# Nanobody substitutions at the surface of a DUF2750 protein

The target was a DUF2750 domain-containing protein from Flavobacteriaceae.

Target sequence: MKVFYTNYATDKGIDSENAIEIDTQSVVDIFLDLVDSEDSFLGLVDENNNVIQFSNEENQWLLDIPNPPNFKNMQAYLKDTECLNLIVEILNKNKIKTNMKLYEVNIMEETLSEVLERKG

Starting nanobody, numbered sequentially along the chain: QVQLQESGGGLVQAGGSLRLSCAASGNISDIYLMGWYRQAPGKEREFVAAIDRYGVTYYADSVKGRFTISRDNAKNTVYLQMNSLKPEDTAVYYCASFAKEYWGQGTQVTVSS

Modelled complex:
């Protein structure tokens, strides 16, 4: 499983086009530094080039599964601990999969918060 | 509020290249998806290319392989490198943030045969 990230607080990162394999503990350490870093993000890339990516939106994380060239992404909001647990699970199983409820979002037209407001 | 300003348009011969820039006021790191539409006279605006905050890119079939979108968060700028230009690429090109619908003023690209 390859990782990419940007930490805007430290200006450290690995560009998504240059994602690399690193050990699970190193990924955990990177994620923990991102918790205090607004707008920072981390992504995981499997051997089939499937991507799951997470951005820090202050009091929550945005989980995002892109599907280019389609604009219909699967998304959810996560707490810090839910995000870390999912990242560790994905790395341990070497598989991008979750039982978490995800919402389809047309990223050209709407946001996840707008989708959730329609359903609530 | 985000303001977007395009530059880099102009007149170019078919087969040539241009690079469009879109400078943003404010930090684009928190803007999820940015990119480009274009509109030719008498036609509706059409999607050209987009890039998300993570670097994932999207292209219209008509430009795939010829155009490249990129994003430089340090410079608050999105770029569109247009290669192998054709007369049918002639249009006003608009930078946009999607979903939140901020739009630039547009920059004219004219490709002569």

Every structure and outcome here is a computed prediction, and no affinity was measured.

## Contacts from the three CDRs

In simulations of the complex, the Tyr54Ala variant was predicted to bind less favorably than the parent sequence. This CDR2 tyrosine had packed against target Phe4, Phe41, Gln53 and Ser55, with hydrogen bonds to Ser55 and, through the backbone, Ser16. Alanine held no lasting contact and the nanobody docked differently, suggesting that the large side chain anchored the pose.

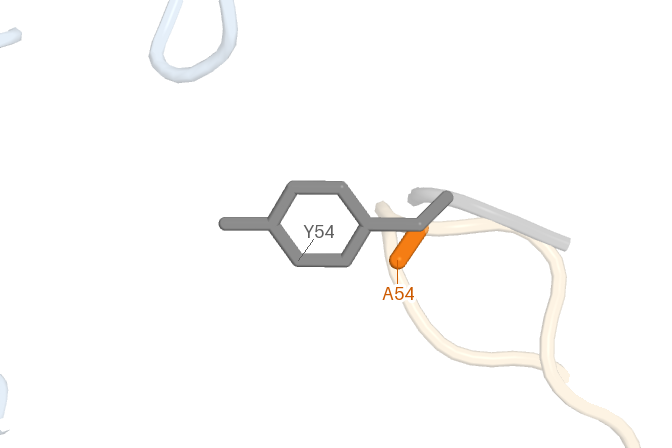
Tyr54Ala with the old binder laid onto the new pose, the old side chain gray and the new orange; target residues, blue in other close-ups, are too distant to be drawn. Dashes in these pictures mark polar contacts in a single prediction; some don't hold up in repeat predictions, and the text doesn't count them.

The Tyr32Arg substitution in CDR1 seemed to do little to predicted binding. Tyrosine had hydrogen-bonded to target Asp64 and Asn73 and lain against Asp64 and Ile107. Arginine instead paired with target Glu57, while binder Arg53 lost its salt bridges to Glu57 and Asp39, so the gains and losses may have cancelled.

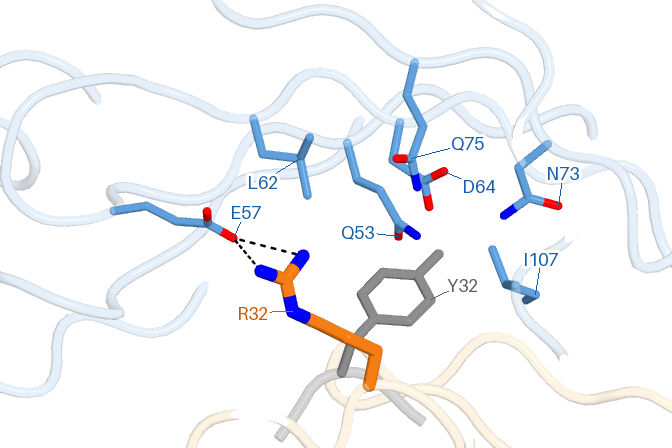
Tyr32Arg with target Glu57, Asp64, Asn73 and Ile107.

With the parent sequence as the baseline, Phe98Met in CDR3 left predicted affinity about level. Both side chains rested on target Met108, which apparently accepted a flexible nonpolar partner as readily as a ring. Binder Arg53 again lost its salt bridge to target Asp39.

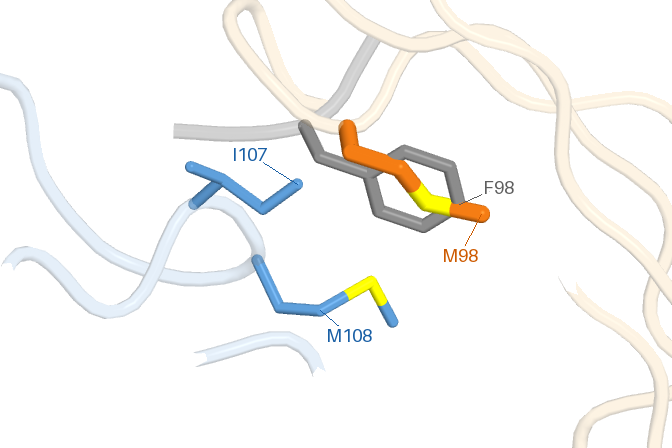
Phe98Met with target Ile107 and Met108.

The modelled interaction of the Tyr54Leu variant kept roughly the strength of the parent sequence. Leucine still covered target Phe4, Phe41 and Gln53, although tyrosine's hydrogen bonds and both salt bridges of binder Arg53 disappeared. Set beside alanine, this suggested that nonpolar bulk mattered more here than hydrogen bonding.

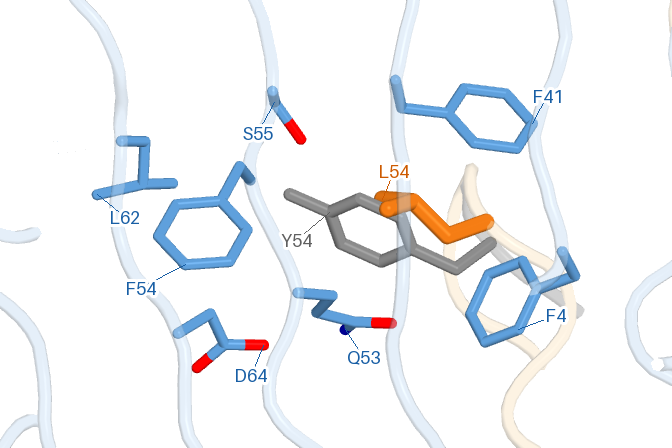
Tyr54Leu with target Phe4, Phe41, Gln53 and Ser55.

## The target's proline-rich loop and Ile107

Applied to this binder, Tyr58Asn in CDR2 was predicted to be highly detrimental. The tyrosine had spread across target Pro68, Pro69, Asn70, Phe71 and Ile107, and with asparagine no reliable complex emerged. Aromatic rings stack well on prolines, and a small amide probably could not cover so broad a surface.

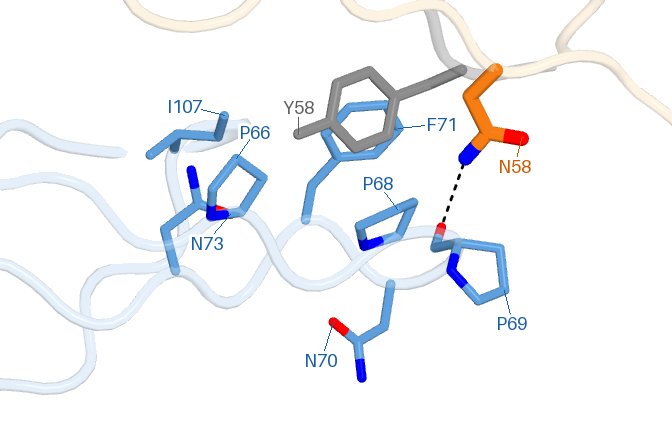
Tyr58Asn with target Pro68, Pro69, Asn70, Phe71 and Ile107.

The design combining Asp30Phe, Tyr32His and Asp52Pro had a far looser predicted grip than before. Binder Asp30 and Asp52 had sat near like charges, target Asp39 and Asp64 respectively, but Asp52 had also hydrogen-bonded to target Gln53, and Tyr32 to target Asp64 and Asn73. Proline might have distorted CDR2, though with no dependable pose the cause remained open.

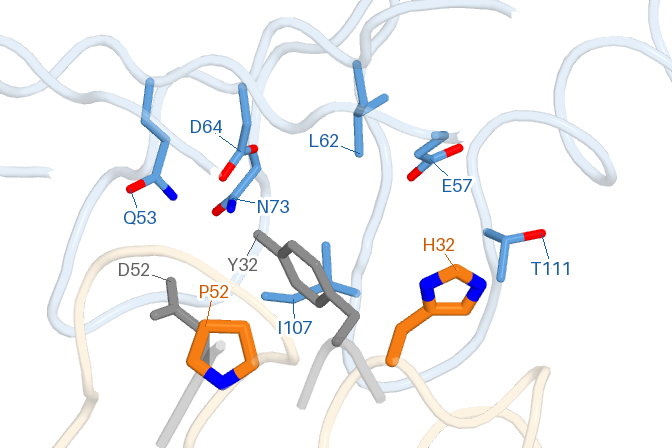
Tyr32His and Asp52Pro with target Gln53, Asp64, Asn73 and Ile107.

The Leu33Val variant was computed to bind less favorably than the parent sequence. This CDR1 leucine had bridged target Phe71, Ile107 and Met108, whereas valine reached only Ile107. Neighbouring binder Tyr32 also lost its hydrogen bond to target Asn73. Valine was probably too short to span the nonpolar patch.

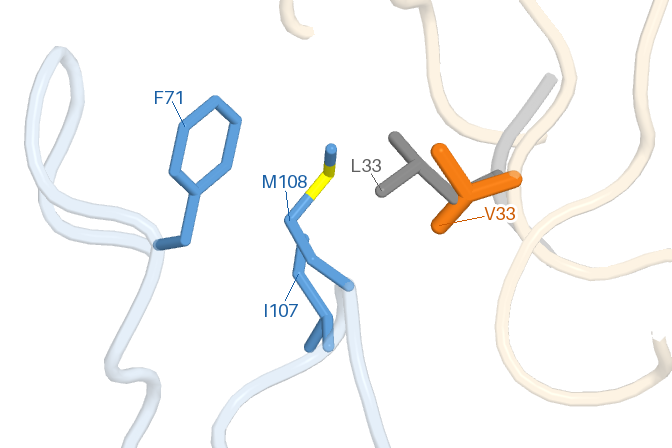
Leu33Val with target Phe71, Ile107 and Met108.

Together, Tyr32Lys, Ala50Leu and Tyr58Val seemed to hurt predicted binding badly, and gave no trustworthy pose. Both tyrosine rings were removed, and leucine added bulk where Ala50 in CDR2 had only grazed target Phe71. Uncovering the target's prolines would fit the Tyr58Asn result, but the three effects could not be separated.

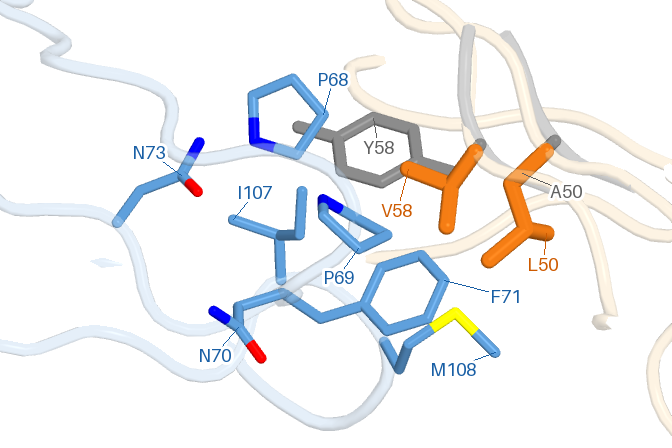
Tyr58Val and Ala50Leu, laid onto the earlier design's pose, with target Pro68, Pro69, Phe71 and Ile107.

Relative to the parent sequence, Tyr32Phe raised predicted affinity. Losing the hydroxyl ended the hydrogen bonds to target Asp64 and Asn73, but the ring stayed against Asp64 and Ile107 and now met Leu62. Those bonds, also absent with arginine, may not have repaid the cost of stripping water from the hydroxyl. This design became the parent sequence.

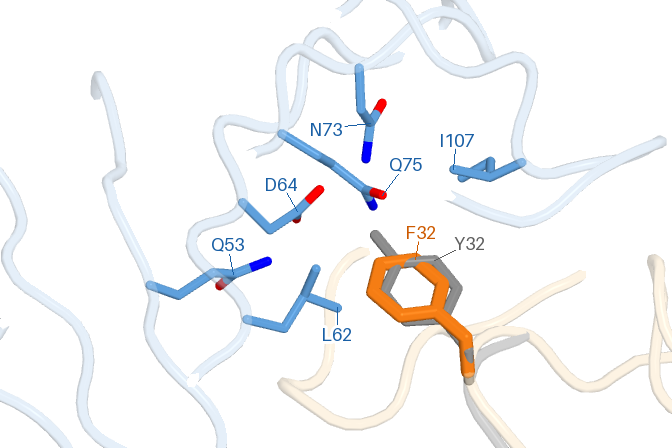
Tyr32Phe with target Leu62, Asp64, Asn73 and Ile107.

## CDR2 and its neighbours

With Phe32Tyr, Tyr54Phe and Tyr58Phe together, the computed interaction lost much of its strength against the parent sequence. Position 32 returned to its earlier, less favorable arrangement. Binder Phe54 stayed against target Phe41 but lost the hydrogen bonds to Ser16 and Ser55, while binder Phe58 kept the prolines and lost target Ile107. With most packing intact, the contacts did not explain so large a drop, and no single substitution could be blamed.

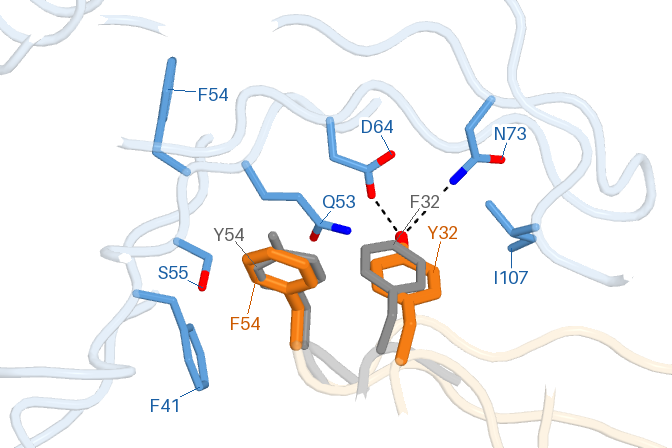
Tyr54Phe and Phe32Tyr with target Phe41, Gln53, Ser55, Asp64 and Asn73.

The combination of Tyr54Ala, Phe98Arg and Ala99Thr was predicted to be very damaging to binding, and the pose shifted. Alanine touched target Phe4 and kept the backbone bond to Ser16, but gave up the tyrosine's other contacts. In CDR3, arginine left target Met108 and merely brushed Thr111, while threonine lost Ala99's backbone hydrogen bond to Met108 and its packing on Glu110. Tyr54Ala had been unfavorable alone, and releasing CDR3 may have compounded it.

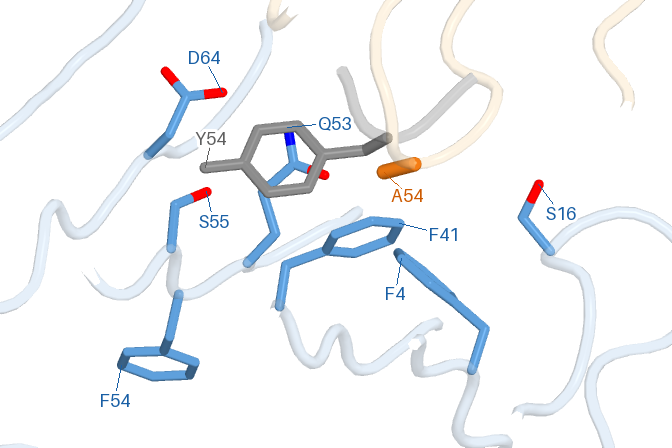
Tyr54Ala with target Phe4, Ser16, Phe41, Gln53 and Ser55.

The Val56Thr variant's modelled grip was much looser than before, with no convincing docking arrangement. This CDR2 valine had nestled against target Pro66 and Pro68. Threonine has nearly the same shape but swaps a methyl for a hydroxyl, so polarity against the proline rings was the likely problem.

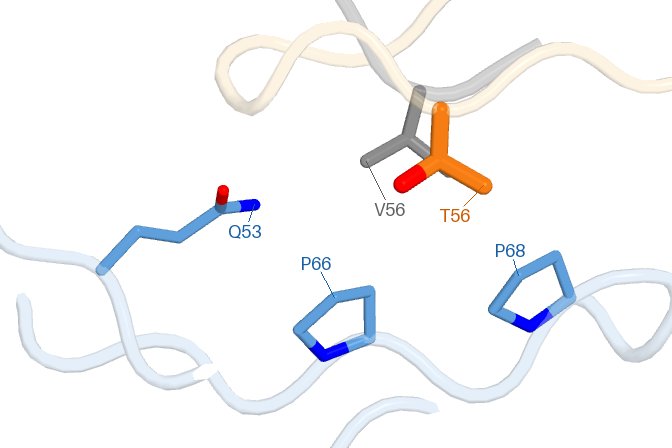
Val56Thr, laid onto the earlier design's pose, with target Gln53, Pro66 and Pro68.

In simulations, the design carrying Arg53Tyr, Tyr54Asn and Ala99Gln was predicted to bind far less favorably than the parent sequence. It removed the charge that had paired with target Glu57, replaced the ring on target Phe41 with a small amide, and enlarged the residue beside target Met108 and Glu110. No reliable pose remained to show which mattered, although lost bulk at position 54 would fit the earlier designs.

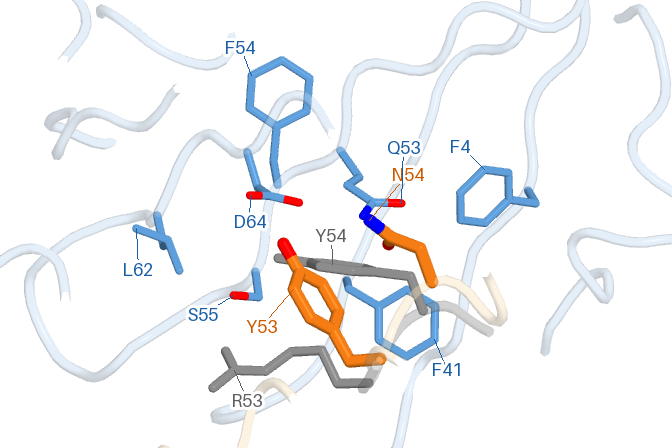
Tyr54Asn and Arg53Tyr, laid onto the earlier design's pose, with target Phe4, Phe41, Gln53 and Ser55.

Pairing Tyr54Thr with Phe98Tyr seemed to hurt severely in the predictions, again leaving the pose uncertain. Threonine offered little to cover target Phe41 and Gln53, and tyrosine added a hydroxyl to the ring that had rested on target Met108. Either could have contributed, since neither was tried alone.

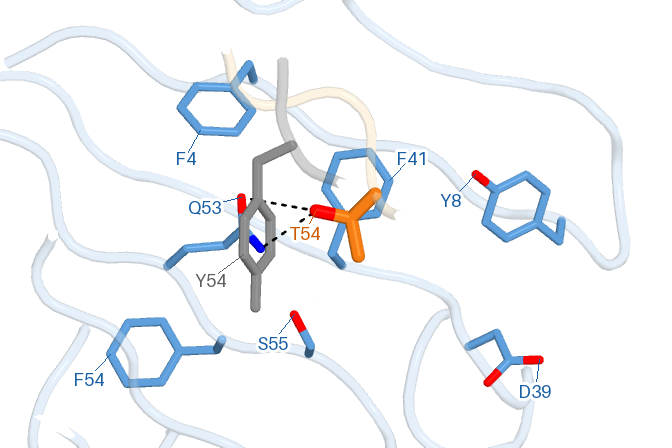
Tyr54Thr with target Phe4, Phe41, Gln53 and Ser55.

## Around target Glu57, Phe71 and Glu110

Against the parent sequence, Arg53Lys in CDR2 kept predicted affinity near baseline. Arginine had formed a hydrogen bond to target Ser55 and a salt bridge to Glu57, while lysine only skimmed Asp39, Phe41 and Ser55. As with Tyr54Leu, the salt bridge appeared dispensable, perhaps because water competes well for such charges.

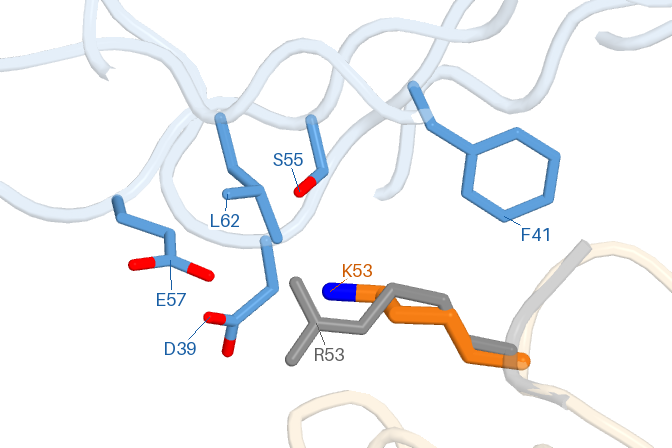
Arg53Lys with target Asp39, Phe41, Ser55 and Glu57.

The Tyr58His variant's predicted interaction was far weaker than that of the parent sequence. Histidine touched target Pro66, Pro68 and Phe71 but lost Pro69 and Ile107. Binder Val56 also came off target Pro68, and framework Phe47 off target Met108. A smaller, more polar ring apparently could not replace tyrosine on this surface.

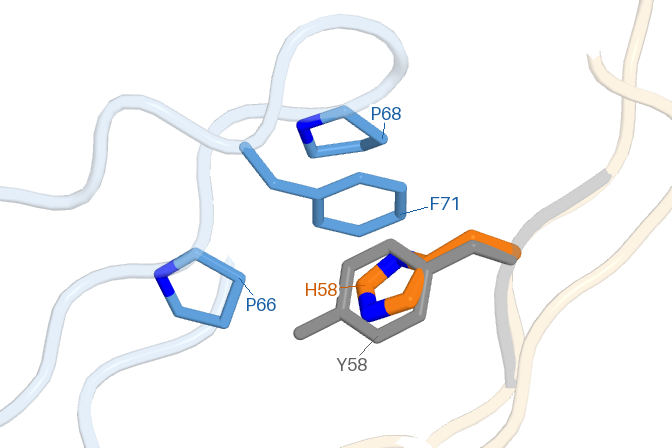
Tyr58His, with the old binder laid onto the new pose, beside target Pro66, Pro68 and Phe71.

Applied together, Phe32His and Ala99Pro were predicted to benefit binding. Histidine kept target Ile107 but lost Leu62 and Asp64. Proline gave up the backbone hydrogen bond to target Met108 and packed along Glu109 as well as Glu110. In the binder's framework, Tyr37 now met Met108 as Phe47 left it. Proline may have stiffened CDR3 in a suitable shape, but neither substitution was isolated. Both were carried into the new parent sequence.

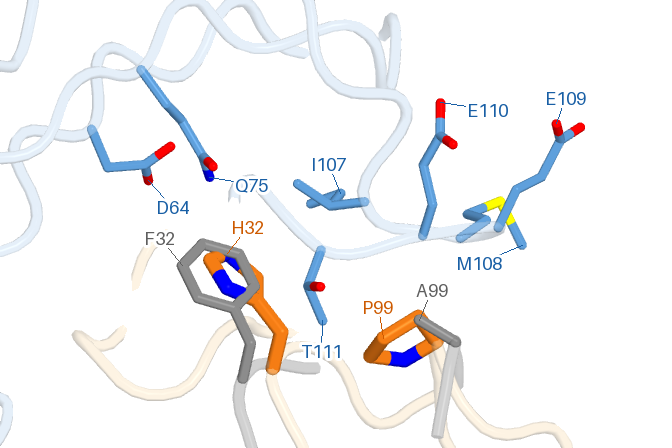
Ala99Pro and Phe32His with target Ile107, Met108, Glu109 and Glu110.

With Asp30Ser, His32Phe and Arg53Lys, the predicted grip was tighter than before. Position 30 made no persistent contact either way, and phenylalanine lay on target Ile107 as histidine had. Lysine kept the salt bridge to target Glu57 and added a hydrogen bond to Ser55, while the binder's framework Asn73 settled on target Tyr8. Removing a negative charge near an acidic target, or restoring a nonpolar ring, could have helped, but the credit could not be divided. All three were kept.

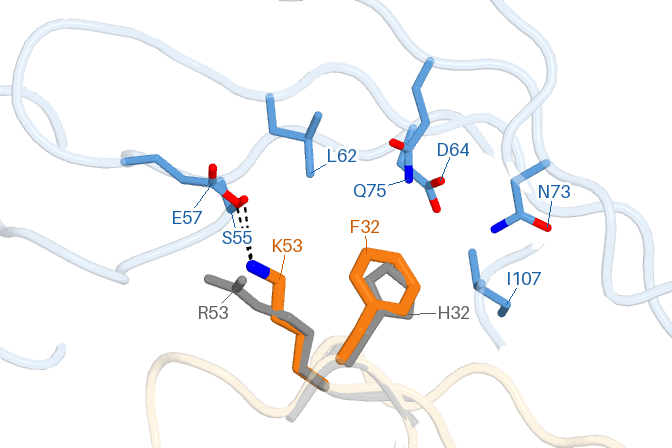
His32Phe and Arg53Lys with target Ser55, Glu57, Asp64 and Ile107.

## The interface as a whole

That design was the best overall. It differed from the start by Asp30Ser, Tyr32Phe, Arg53Lys and Ala99Pro, and was predicted to bind far more favorably, with a confidently modelled interface.

Final sequence: QVQLQESGGGLVQAGGSLRLSCAASGNISSIFLMGWYRQAPGKEREFVAAIDKYGVTYYADSVKGRFTISRDNAKNTVYLQMNSLKPEDTAVYYCASFPKEYWGQGTQVTVSS

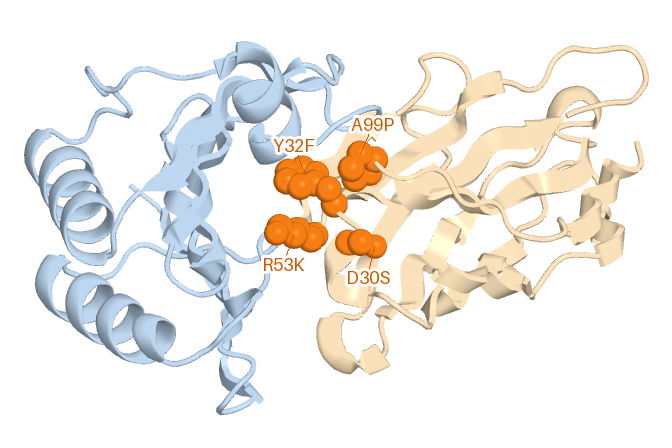
The whole final complex, with the target pale blue, the binder pale orange and the side chains that differ from the start as orange spheres.

The predictions favored nonpolar coverage of the target, chiefly by CDR2. Binder position 54 needed a large side chain, tyrosine or leucine, against target Phe4, Phe41 and Gln53. Val56 and Tyr58 covered the target's loop from Pro66 to Phe71, and Leu33 spanned target Phe71, Ile107 and Met108. At binder position 32, phenylalanine was preferred to tyrosine, while position 98 accepted phenylalanine or methionine against target Met108.

The polar contacts were more forgiving, with arginine or lysine serving at binder position 53 near target Glu57. Pro99, beside target Glu109 and Glu110, and Ser30 were supported only in combination with other substitutions. Above all, the predictions argued against shortening binder Leu33, cutting Tyr54 down to a small residue, or making positions 56 and 58 more polar where they met the target's prolines.